# Designing a minibinder against a putative TetR-family regulator

The target is a putative TetR-family transcriptional regulator from the Terrabacteria group.

Target sequence: MTKGLTIERIVDAAFEVLDEVGIDGLTTRAVADRLGVRPPALYWHLKDKRQLVDEMGTRVWRDIAAAAPGPTGPDDAAAPLRWEDAFRGYARATRRGLLAHRDGARLFSGTFLTDTALIERQEPGLAWLATQGFGPEATTDAFTLVTSFAVGYAIEEQERRQAGAARYSTQAREARVDPERFPLVAASGRRMLGTDPEEVFESLLDILLVAVGTMRAR

Starting binder sequence: GFSLKEKLKKAKTIEELKKVIKYFLKNYEFDDDDWDEVMDVIRNNELFKDHVPELLEWLFELEEEI

Here is the predicted structure of the unmutated complex.
Amino acid sequence: MTKGLTIERIVDAAFEVLDEVGIDGLTTRAVADRLGVRPPALYWHLKDKRQLVDEMGTRVWRDIAAAAPGPTGPDDAAAPLRWEDAFRGYARATRRGLLAHRDGARLFSGTFLTDTALIERQEPGLAWLATQGFGPEATTDAFTLVTSFAVGYAIEEQERRQAGAARYSTQAREARVDPERFPLVAASGRRMLGTDPEEVFESLLDILLVAVGTMRAR
Amino acid sequence: GFSLKEKLKKAKTIEELKKVIKYFLKNYEFDDDDWDEVMDVIRNNELFKDHVPELLEWLFELEEEI
């Protein structure tokens, strides 16, 4: 048998392990076992576990980029009609991509991209945003703000979803903290735990984009 | 007893390094930190970095025997 391991095959196995047992079960031994090899075989292809996680995260961020492709230049006919739609597409793709795998939002939010093409492919979208009034500093700050929101939202959303209603529900919270004595805390909890997370995400994103709009040159 | 990390720091020759790794592999299961530590020493320690292909091949064969 002459089929060798590749980083791609190792990453495929690592996602299977992650989805089955979560971040705490993602070990080089578990990945090696899934591939039918011993752990040293993985290290022919990987410097360390950190590189494995970065390769996994790079795939996630590649999928995010593909789900919300930007324009290829200032005159691209496929460009979004409005700059808000470009940021919405990016924010939505980021949230969905980070939620696609068990514990993925925590694991991949700080990924070091191992594929520089993902960075290079940002250039045409940035050029298009410049035509929309976003200079280099404004564009940087807008993406920082939108990314921070989408990532932080996904981390909290995923924790609540995966830990479940026994820990994160209006009922569980009100059993711990008396709503008659603490009515404002109770109302806050009902908003956080009792509303569809996607609806809240979209509502907050709309508010955020008003603030982003203040960064445009007039 | 002495930890894997402490023993790896004391190895001054390839033979000493192999002896440490072999002892620990035969006596207990490596976790991710153990593997990362071993690979860091093989790849980045000035005494051993010029022998990376030889050491990785040796390590792979040893692990299959155990």
């Amino acid at each position: 048998m002459t089929k060798g391991l590749t980083i791609e095959r190792i990453v495929d196995a690592a996602f299977e392990v992650l989805d089955e047992v979560g971040i705490d079960g993602l070990t080089t031994r578990a990945v090696a076992d899934r591939l039918g090899v011993r752990p040293p075989a993985l290290y022919w292809h990987l410097k360390d576990k950190r590189q494995l996680v970065d390769e996994m995260g790079t795939r996630v961020w590649r999928d995010i980029a593909a789900a919300a492709p930007g324009p290829t230049g200032p005159d691209d006919a496929a460009a979004p009609l409005r700059w808000e739609d470009a940021f919405r597409g990016y924010a939505r793709a980021t949230r969905r991509g980070l939620l696609a795998h068990r514990d993925g939002a925590r694991l991949f939010s700080g990924t070091f991209l191992t594929d520089t093409a993902l960075i290079e492919r940002q250039e045409p979208g940035l050029a298009w945003l410049a035509t929309q009034g976003f200079g280099p500093e404004a564009t940087t700050d807008a993406f920082t703000l939108v990314t921070s929101f989408a990532v932080g939202y996904a981390i909290e959303e995923q924790e609540r979803r995966q830990a479940g209603a026994a820990r994160y529900s209006t009922q569980a919270r009100e059993a711990r903290v008396d709503p008659e004595r603490f009515p404002l805390v109770a109302a806050s909890g009902r908003r956080m735990l009792g509303t569809d997370p996607e609806e809240v995400f979209e509502s907050l994103l709309d508010i955020l984009l008003v603030a982003v709009g203040t960064m445009r040159a007039r | 007893g002495f930890s894997l990390k402490e023993k790896l720091k004391k190895a001054k020759t390839i033979e000493e390094l192999k002896k440490v790794i072999k002892y620990f592999l035969k006596n207990y299961e490596f976790d991710d930190d153990d593997w990362d530590e071993v690979m860091d020493v093989i790849r980045n320690n000035e005494l051993f970095k010029d022998h990376v292909p030889e050491l990785l091949e040796w390590l792979f064969e040893l692990e299959e025997e155990i």

Every structure and binding outcome described here is a computed prediction rather than a measurement.

## Binder helix 4 and the target's arginines

The first candidate carries p.Glu57Thr, in binder helix 4, where the glutamate rests against target Trp44. For binding to the target, the edit is predicted to be neutral. The shorter threonine hardly reaches Trp44, and binder Arg43 loses its hydrogen bond to the target Lys47 backbone, so neither contact seems essential. The starting design remains the current lead.

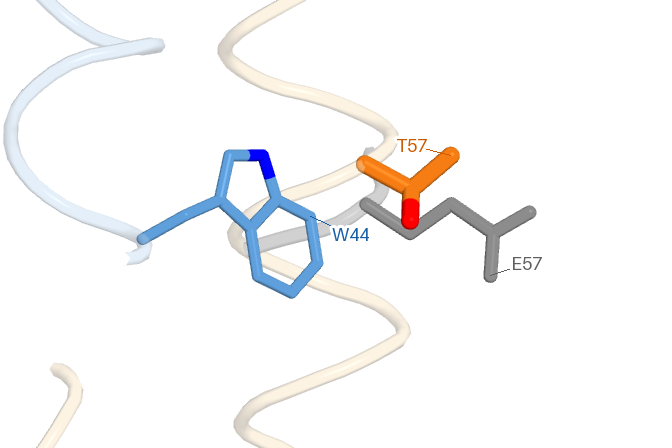
The p.Glu57Thr edit beside target Trp44, with the old side chain in gray, the new one in orange and target residues in blue. Throughout, dashed lines are the polar contacts of just the one model drawn; the text counts only contacts that most of the models share.

Next, p.Glu29His and p.Glu63Arg come together. Binder Glu29, in a loop, forms a salt bridge with target Arg29, while Glu63, in helix 4, pairs with target Arg38 and leans on Pro40. Under this variant, interaction with the target is expected to be strongly disfavoured. The binder cannot be placed reliably, and both edits are dropped. Removing acids and adding a positive charge opposite arginines is a plausible cause, though the edits cannot be judged separately.

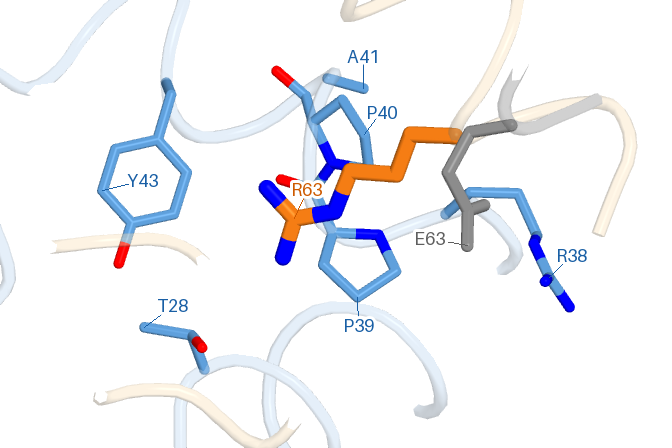
The p.Glu63Arg edit, overlaid on the earlier pose, with target Arg38, Pro39 and Pro40 among the residues drawn.

With p.Leu59Met we change a helix 4 leucine that sits against target Pro40. The variant's predicted grip on the target is much tighter than before, and it becomes the current lead. Methionine keeps that contact, while binder Leu56 now reaches target Pro40 and Tyr43, and binder Pro53 meets target Trp44. The flexible, unbranched side chain probably lets the helix settle more snugly.

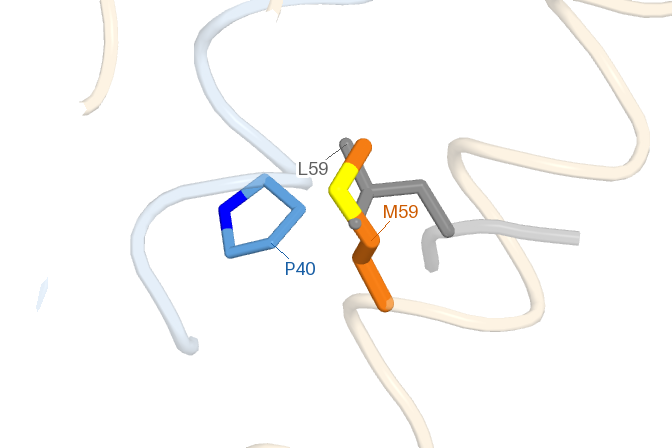
The p.Leu59Met edit beside target Pro40.

## The surface around target Pro40 and Tyr43

The edit p.Trp35Lys replaces a helix 3 tryptophan lying across target Pro39, Pro40 and Tyr43. For binding, it is predicted to be severely detrimental. Lysine finds no stable partner and the binder shifts, breaking the hydrogen bond from its Asp36 to target Tyr43 and bringing that aspartate near the like-charged target Asp48. A broad ring suits proline and tyrosine surfaces, and a slender, charged chain apparently cannot stand in for it. Trp35 stays.

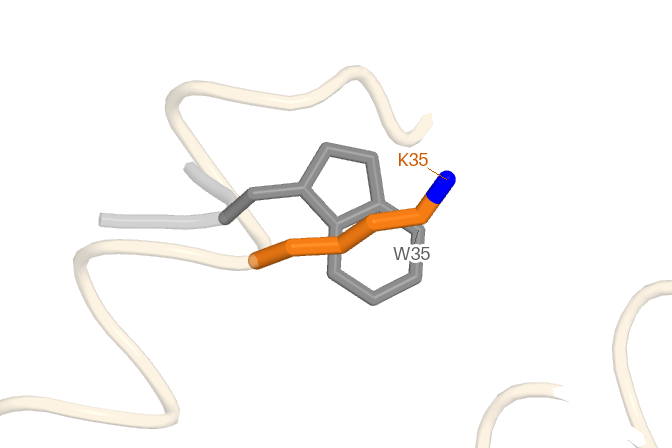
The p.Trp35Lys edit, with the old binder overlaid on the new pose and no target residue near enough to draw.

In helix 4, p.Leu56Tyr alters a leucine that touches target Pro40, Tyr43 and Trp44. Under this variant, the modelled interaction is heavily disfavoured. Tyrosine still meets both aromatic rings but loses Pro40, while binder Pro53 leaves target Trp44 and binder Arg43 gives up hydrogen bonds to the target Tyr43 and Leu46 backbone. The larger ring seems too bulky here, so leucine is retained.

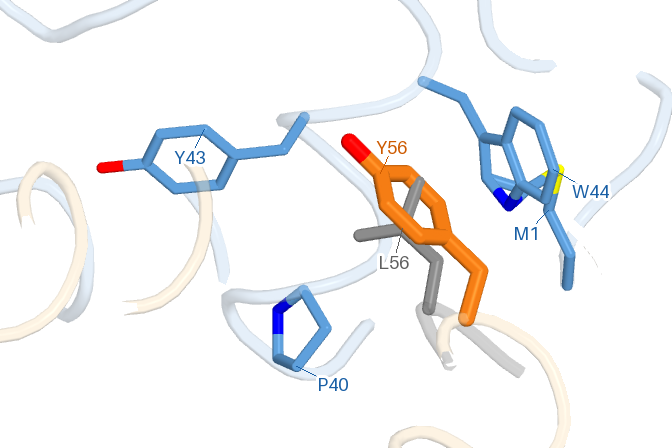
The p.Leu56Tyr edit with target Met1, Pro40, Tyr43 and Trp44.

Then comes p.Arg43Phe, in helix 3, where the binder's arginine hydrogen-bonds to the backbone of target Tyr43, Leu46 and Lys47. The variant's computed grip is far looser than before, and it is set aside. Phenylalanine lies against target Tyr43 and Lys47 without those bonds, and binder Leu56 slips off target Pro40. Exposed backbone carbonyls probably need a hydrogen-bond donor, which phenylalanine's side chain lacks.

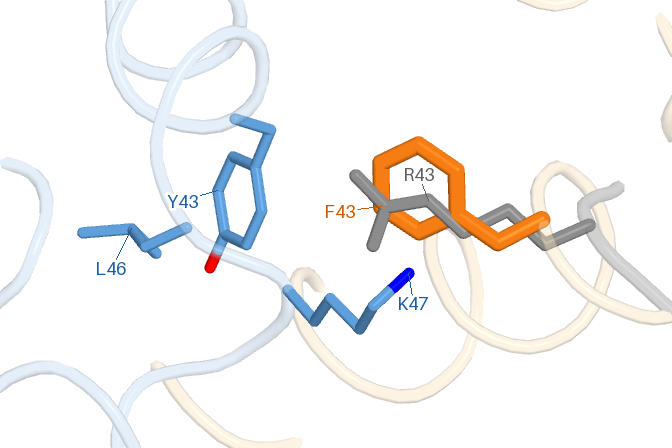
The p.Arg43Phe edit with target Tyr43, Leu46 and Lys47.

## The target's polar patch, from Thr28 to Lys49

The next candidate, p.Asp32Asn, changes a helix 3 aspartate that touches target Thr27, hydrogen-bonds to the side chain and backbone of Thr28, and forms a salt bridge with Lys49. The edit is predicted to be detrimental to binding. Asparagine preserves the hydrogen bonds but loses the salt bridge. Since the two side chains are so alike in shape, the charge is probably what counts, and Asp32 stays.

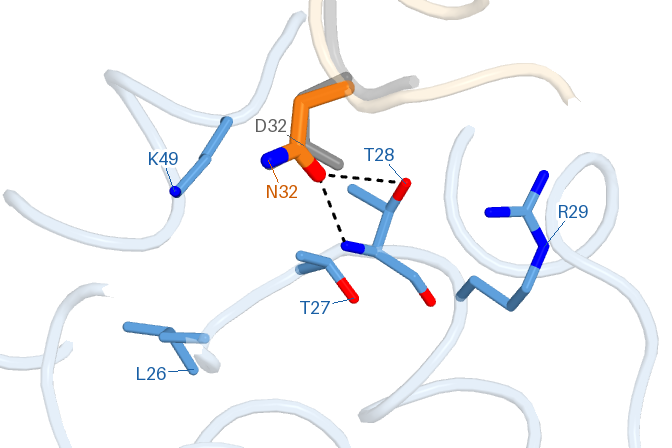
The p.Asp32Asn edit, with target Thr27, Thr28 and Lys49 among the residues drawn.

The edits p.Met39Asn and p.Pro53Gly arrive together. Binder Met39, in helix 3, rests on target Tyr43, and Pro53, in helix 4, on target Trp44. Under this variant, interaction is expected to be favoured, and both edits enter the current lead. Asn39 keeps the Tyr43 contact and takes over from binder Arg43 in hydrogen-bonding to the target Leu46 and Lys47 backbone, while Gly53 only grazes Trp44. An amide suits that backbone well, but glycine may also let helix 4 adjust, so the credit cannot be divided.

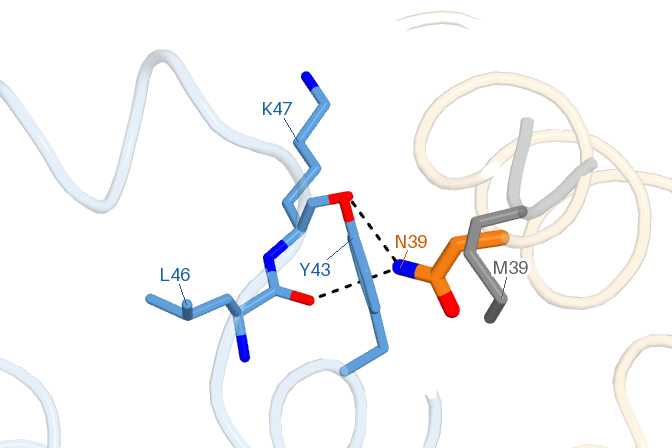
The p.Met39Asn edit with target Tyr43, Leu46 and Lys47.

## Around target Ala41, Arg38 and Arg29

Back in helix 4, p.Phe60Ile replaces a ring that in the current lead touches target Met1, Val37, Arg38 and Ala41. The variant's predicted grip is tighter than before, so the edit is carried forward. Isoleucine sits on target Pro40 and Ala41, binder Glu57 gains contact with target Trp44, and binder Glu63 recovers its salt bridge with target Arg38. The more compact side chain seems to help its neighbours seat themselves.

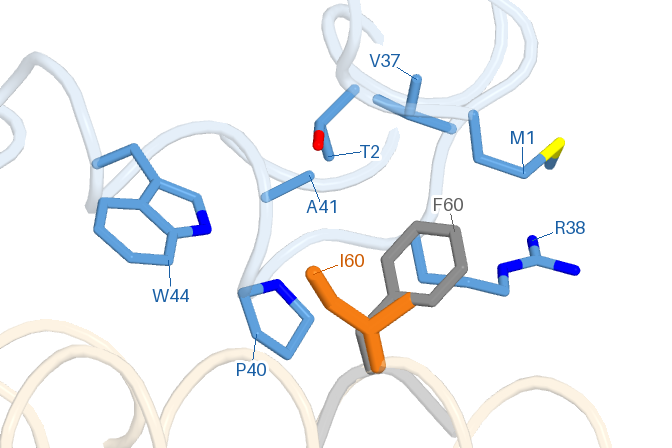
The p.Phe60Ile edit, with target Arg38, Pro40 and Ala41 among the residues drawn.

Another candidate combines p.Asp32Arg and p.Arg43Ile. Binder Asp32 is still bonded to target Thr28 and Lys49, and binder Arg43 to the target Tyr43 backbone. For binding, the pair is predicted to be highly detrimental. No trustworthy placement emerges, and neither edit is kept. Reversing the charge opposite Lys49 and removing a hydrogen-bond donor could each do harm, in line with the earlier single edits at these positions.

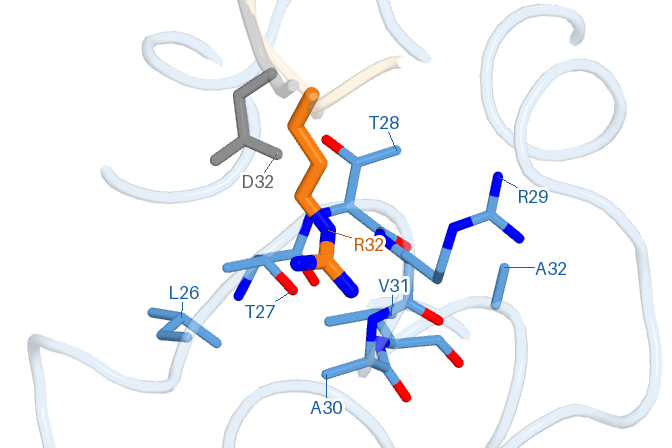
The p.Asp32Arg edit, overlaid on the earlier pose, with target Thr27, Thr28 and Arg29 among the residues drawn.

The edit p.Glu29Leu returns to the binder's loop, where the glutamate now only brushes target Arg29. Under this variant, the modelled interaction is essentially unaffected. Leucine lies against the arginine, but the current lead stands. Binder Glu63 already pairs with target Arg29 in that design, which may explain why the loop's charge is dispensable.

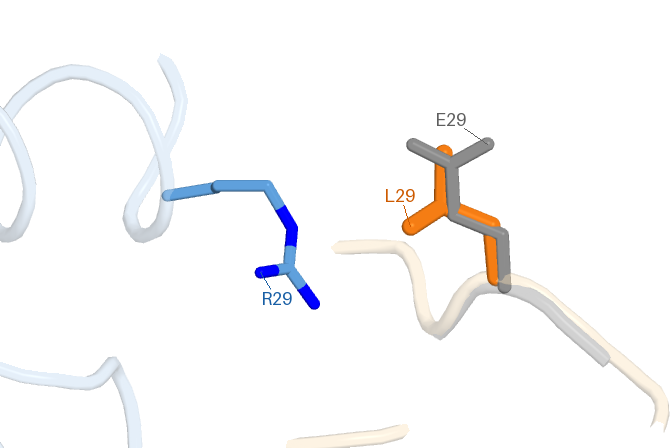
The p.Glu29Leu edit beside target Arg29.

With p.Glu63Lys we reverse the charge of that helix 4 glutamate, which bridges to both target Arg29 and Arg38. The variant's computed grip is looser than before. Lysine still touches Arg38, and binder Glu29 comes into contact with target Arg29, but the salt bridges are gone. A positive charge is probably unwelcome beside these arginines, and Glu63 is retained.

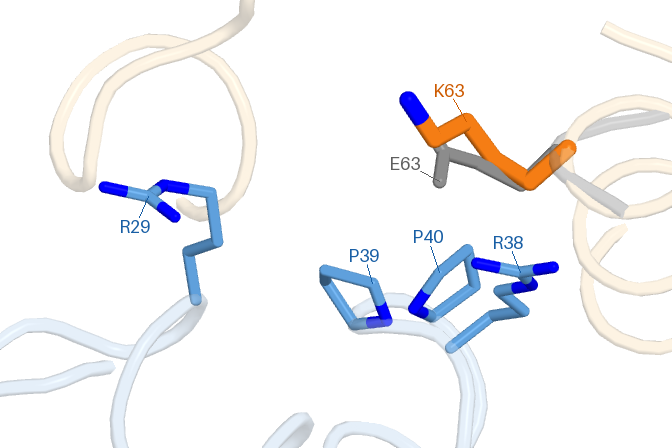
The p.Glu63Lys edit with target Arg29, Arg38, Pro39 and Pro40.

## Binder helix 3 and the tip of helix 4

Next are p.Asn39Asp and p.Glu64Ser. Binder Asn39 touches target Tyr43 and bonds to the Leu46 and Lys47 backbone, while Glu64, near the binder's C-terminus, rests on target Arg38. Together the edits are predicted to be detrimental to binding, and they are dropped. Ser64 keeps its contact, whereas Asp39 stays on Tyr43 but loses the backbone bonds. A carboxylate cannot donate hydrogen bonds to carbonyls, which makes it the likelier cause, though serine may contribute.

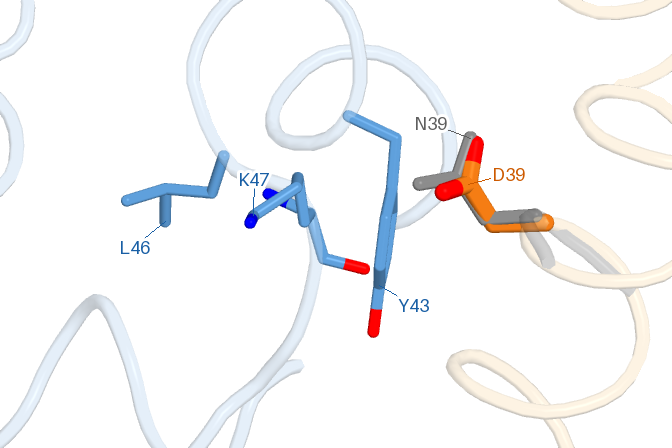
The p.Asn39Asp edit with target Tyr43, Leu46 and Lys47.

Within helix 3, p.Asp36Gly accompanies p.Arg43Lys. Binder Asp36 touches target Asp48 and hydrogen-bonds to Tyr43 and the Lys49 backbone, and binder Arg43 bonds to the target Tyr43 backbone. Under this variant, interaction is expected to be disfavoured, so the current lead holds. Lysine bonds to the target Tyr43 and Leu46 backbone, but glycine scarcely meets Tyr43, and binder Leu56 loses target Pro40. Losing the aspartate's bonds, and perhaps some helix stability, is a reasonable explanation, although neither edit is tested alone.

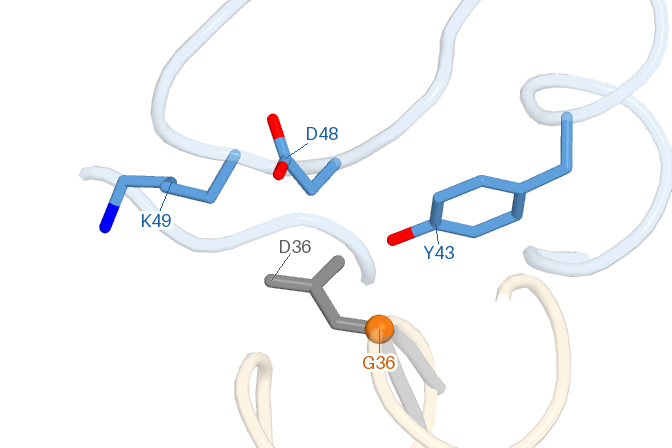
The p.Asp36Gly edit with target Tyr43, Asp48 and Lys49.

The edit p.Glu64Gln removes the charge from the binder glutamate resting on target Arg38. The variant's predicted grip is about the same as before, and the current lead is unchanged. Glutamine makes the same contact, suggesting that charge matters little here.

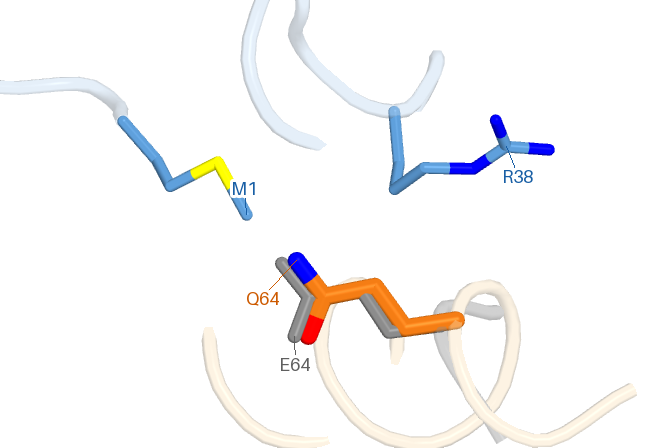
The p.Glu64Gln edit with target Met1 and Arg38.

## What this target wants from a binder

The best design carries p.Met39Asn, p.Pro53Gly, p.Leu59Met and p.Phe60Ile. It is predicted to bind far better than the starting design, and its interface is modelled with confidence.

Final binder sequence: GFSLKEKLKKAKTIEELKKVIKYFLKNYEFDDDDWDEVNDVIRNNELFKDHVGELLEWMIELEEEI

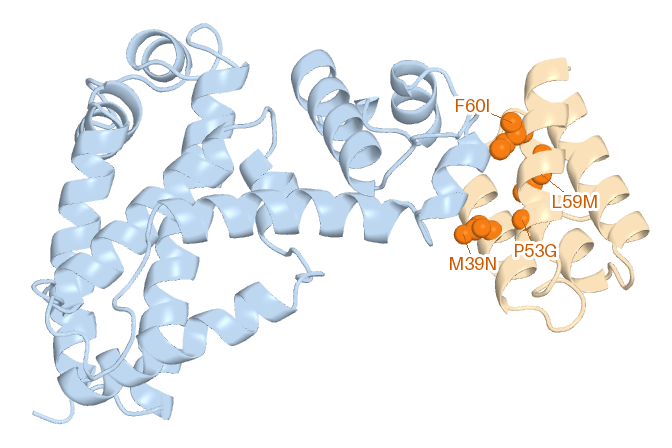
The final complex, with the target in pale blue, the binder in pale orange and the side chains that differ from the start as orange spheres.

The predictions favour a closely fitted hydrophobic centre over target Pro39, Pro40, Ala41, Tyr43 and Trp44. The binder supplies a broad aromatic ring at Trp35 and nonaromatic side chains at Leu56, Met59 and Ile60. Extra bulk need not help, since leucine is preferred to tyrosine at 56 and isoleucine to phenylalanine at 60.

Around that centre, they favour acids at binder position 32, facing target Thr28 and Lys49, and at 63, facing target Arg29 and Arg38. The target backbone at Tyr43, Leu46 and Lys47 appears to want hydrogen-bond donors, provided by binder Arg43 and Asn39. Binder Asp36 also looks worth keeping, although the evidence for it and for Asn39 comes only from paired edits.

On these predictions, the things to avoid are lysine at binder position 35, a hydrophobic replacement for Arg43, and loss or reversal of the charge at 32 or 63. Binder positions 29, 57 and 64 each tolerate an uncharged substitute and look like the freer places to vary.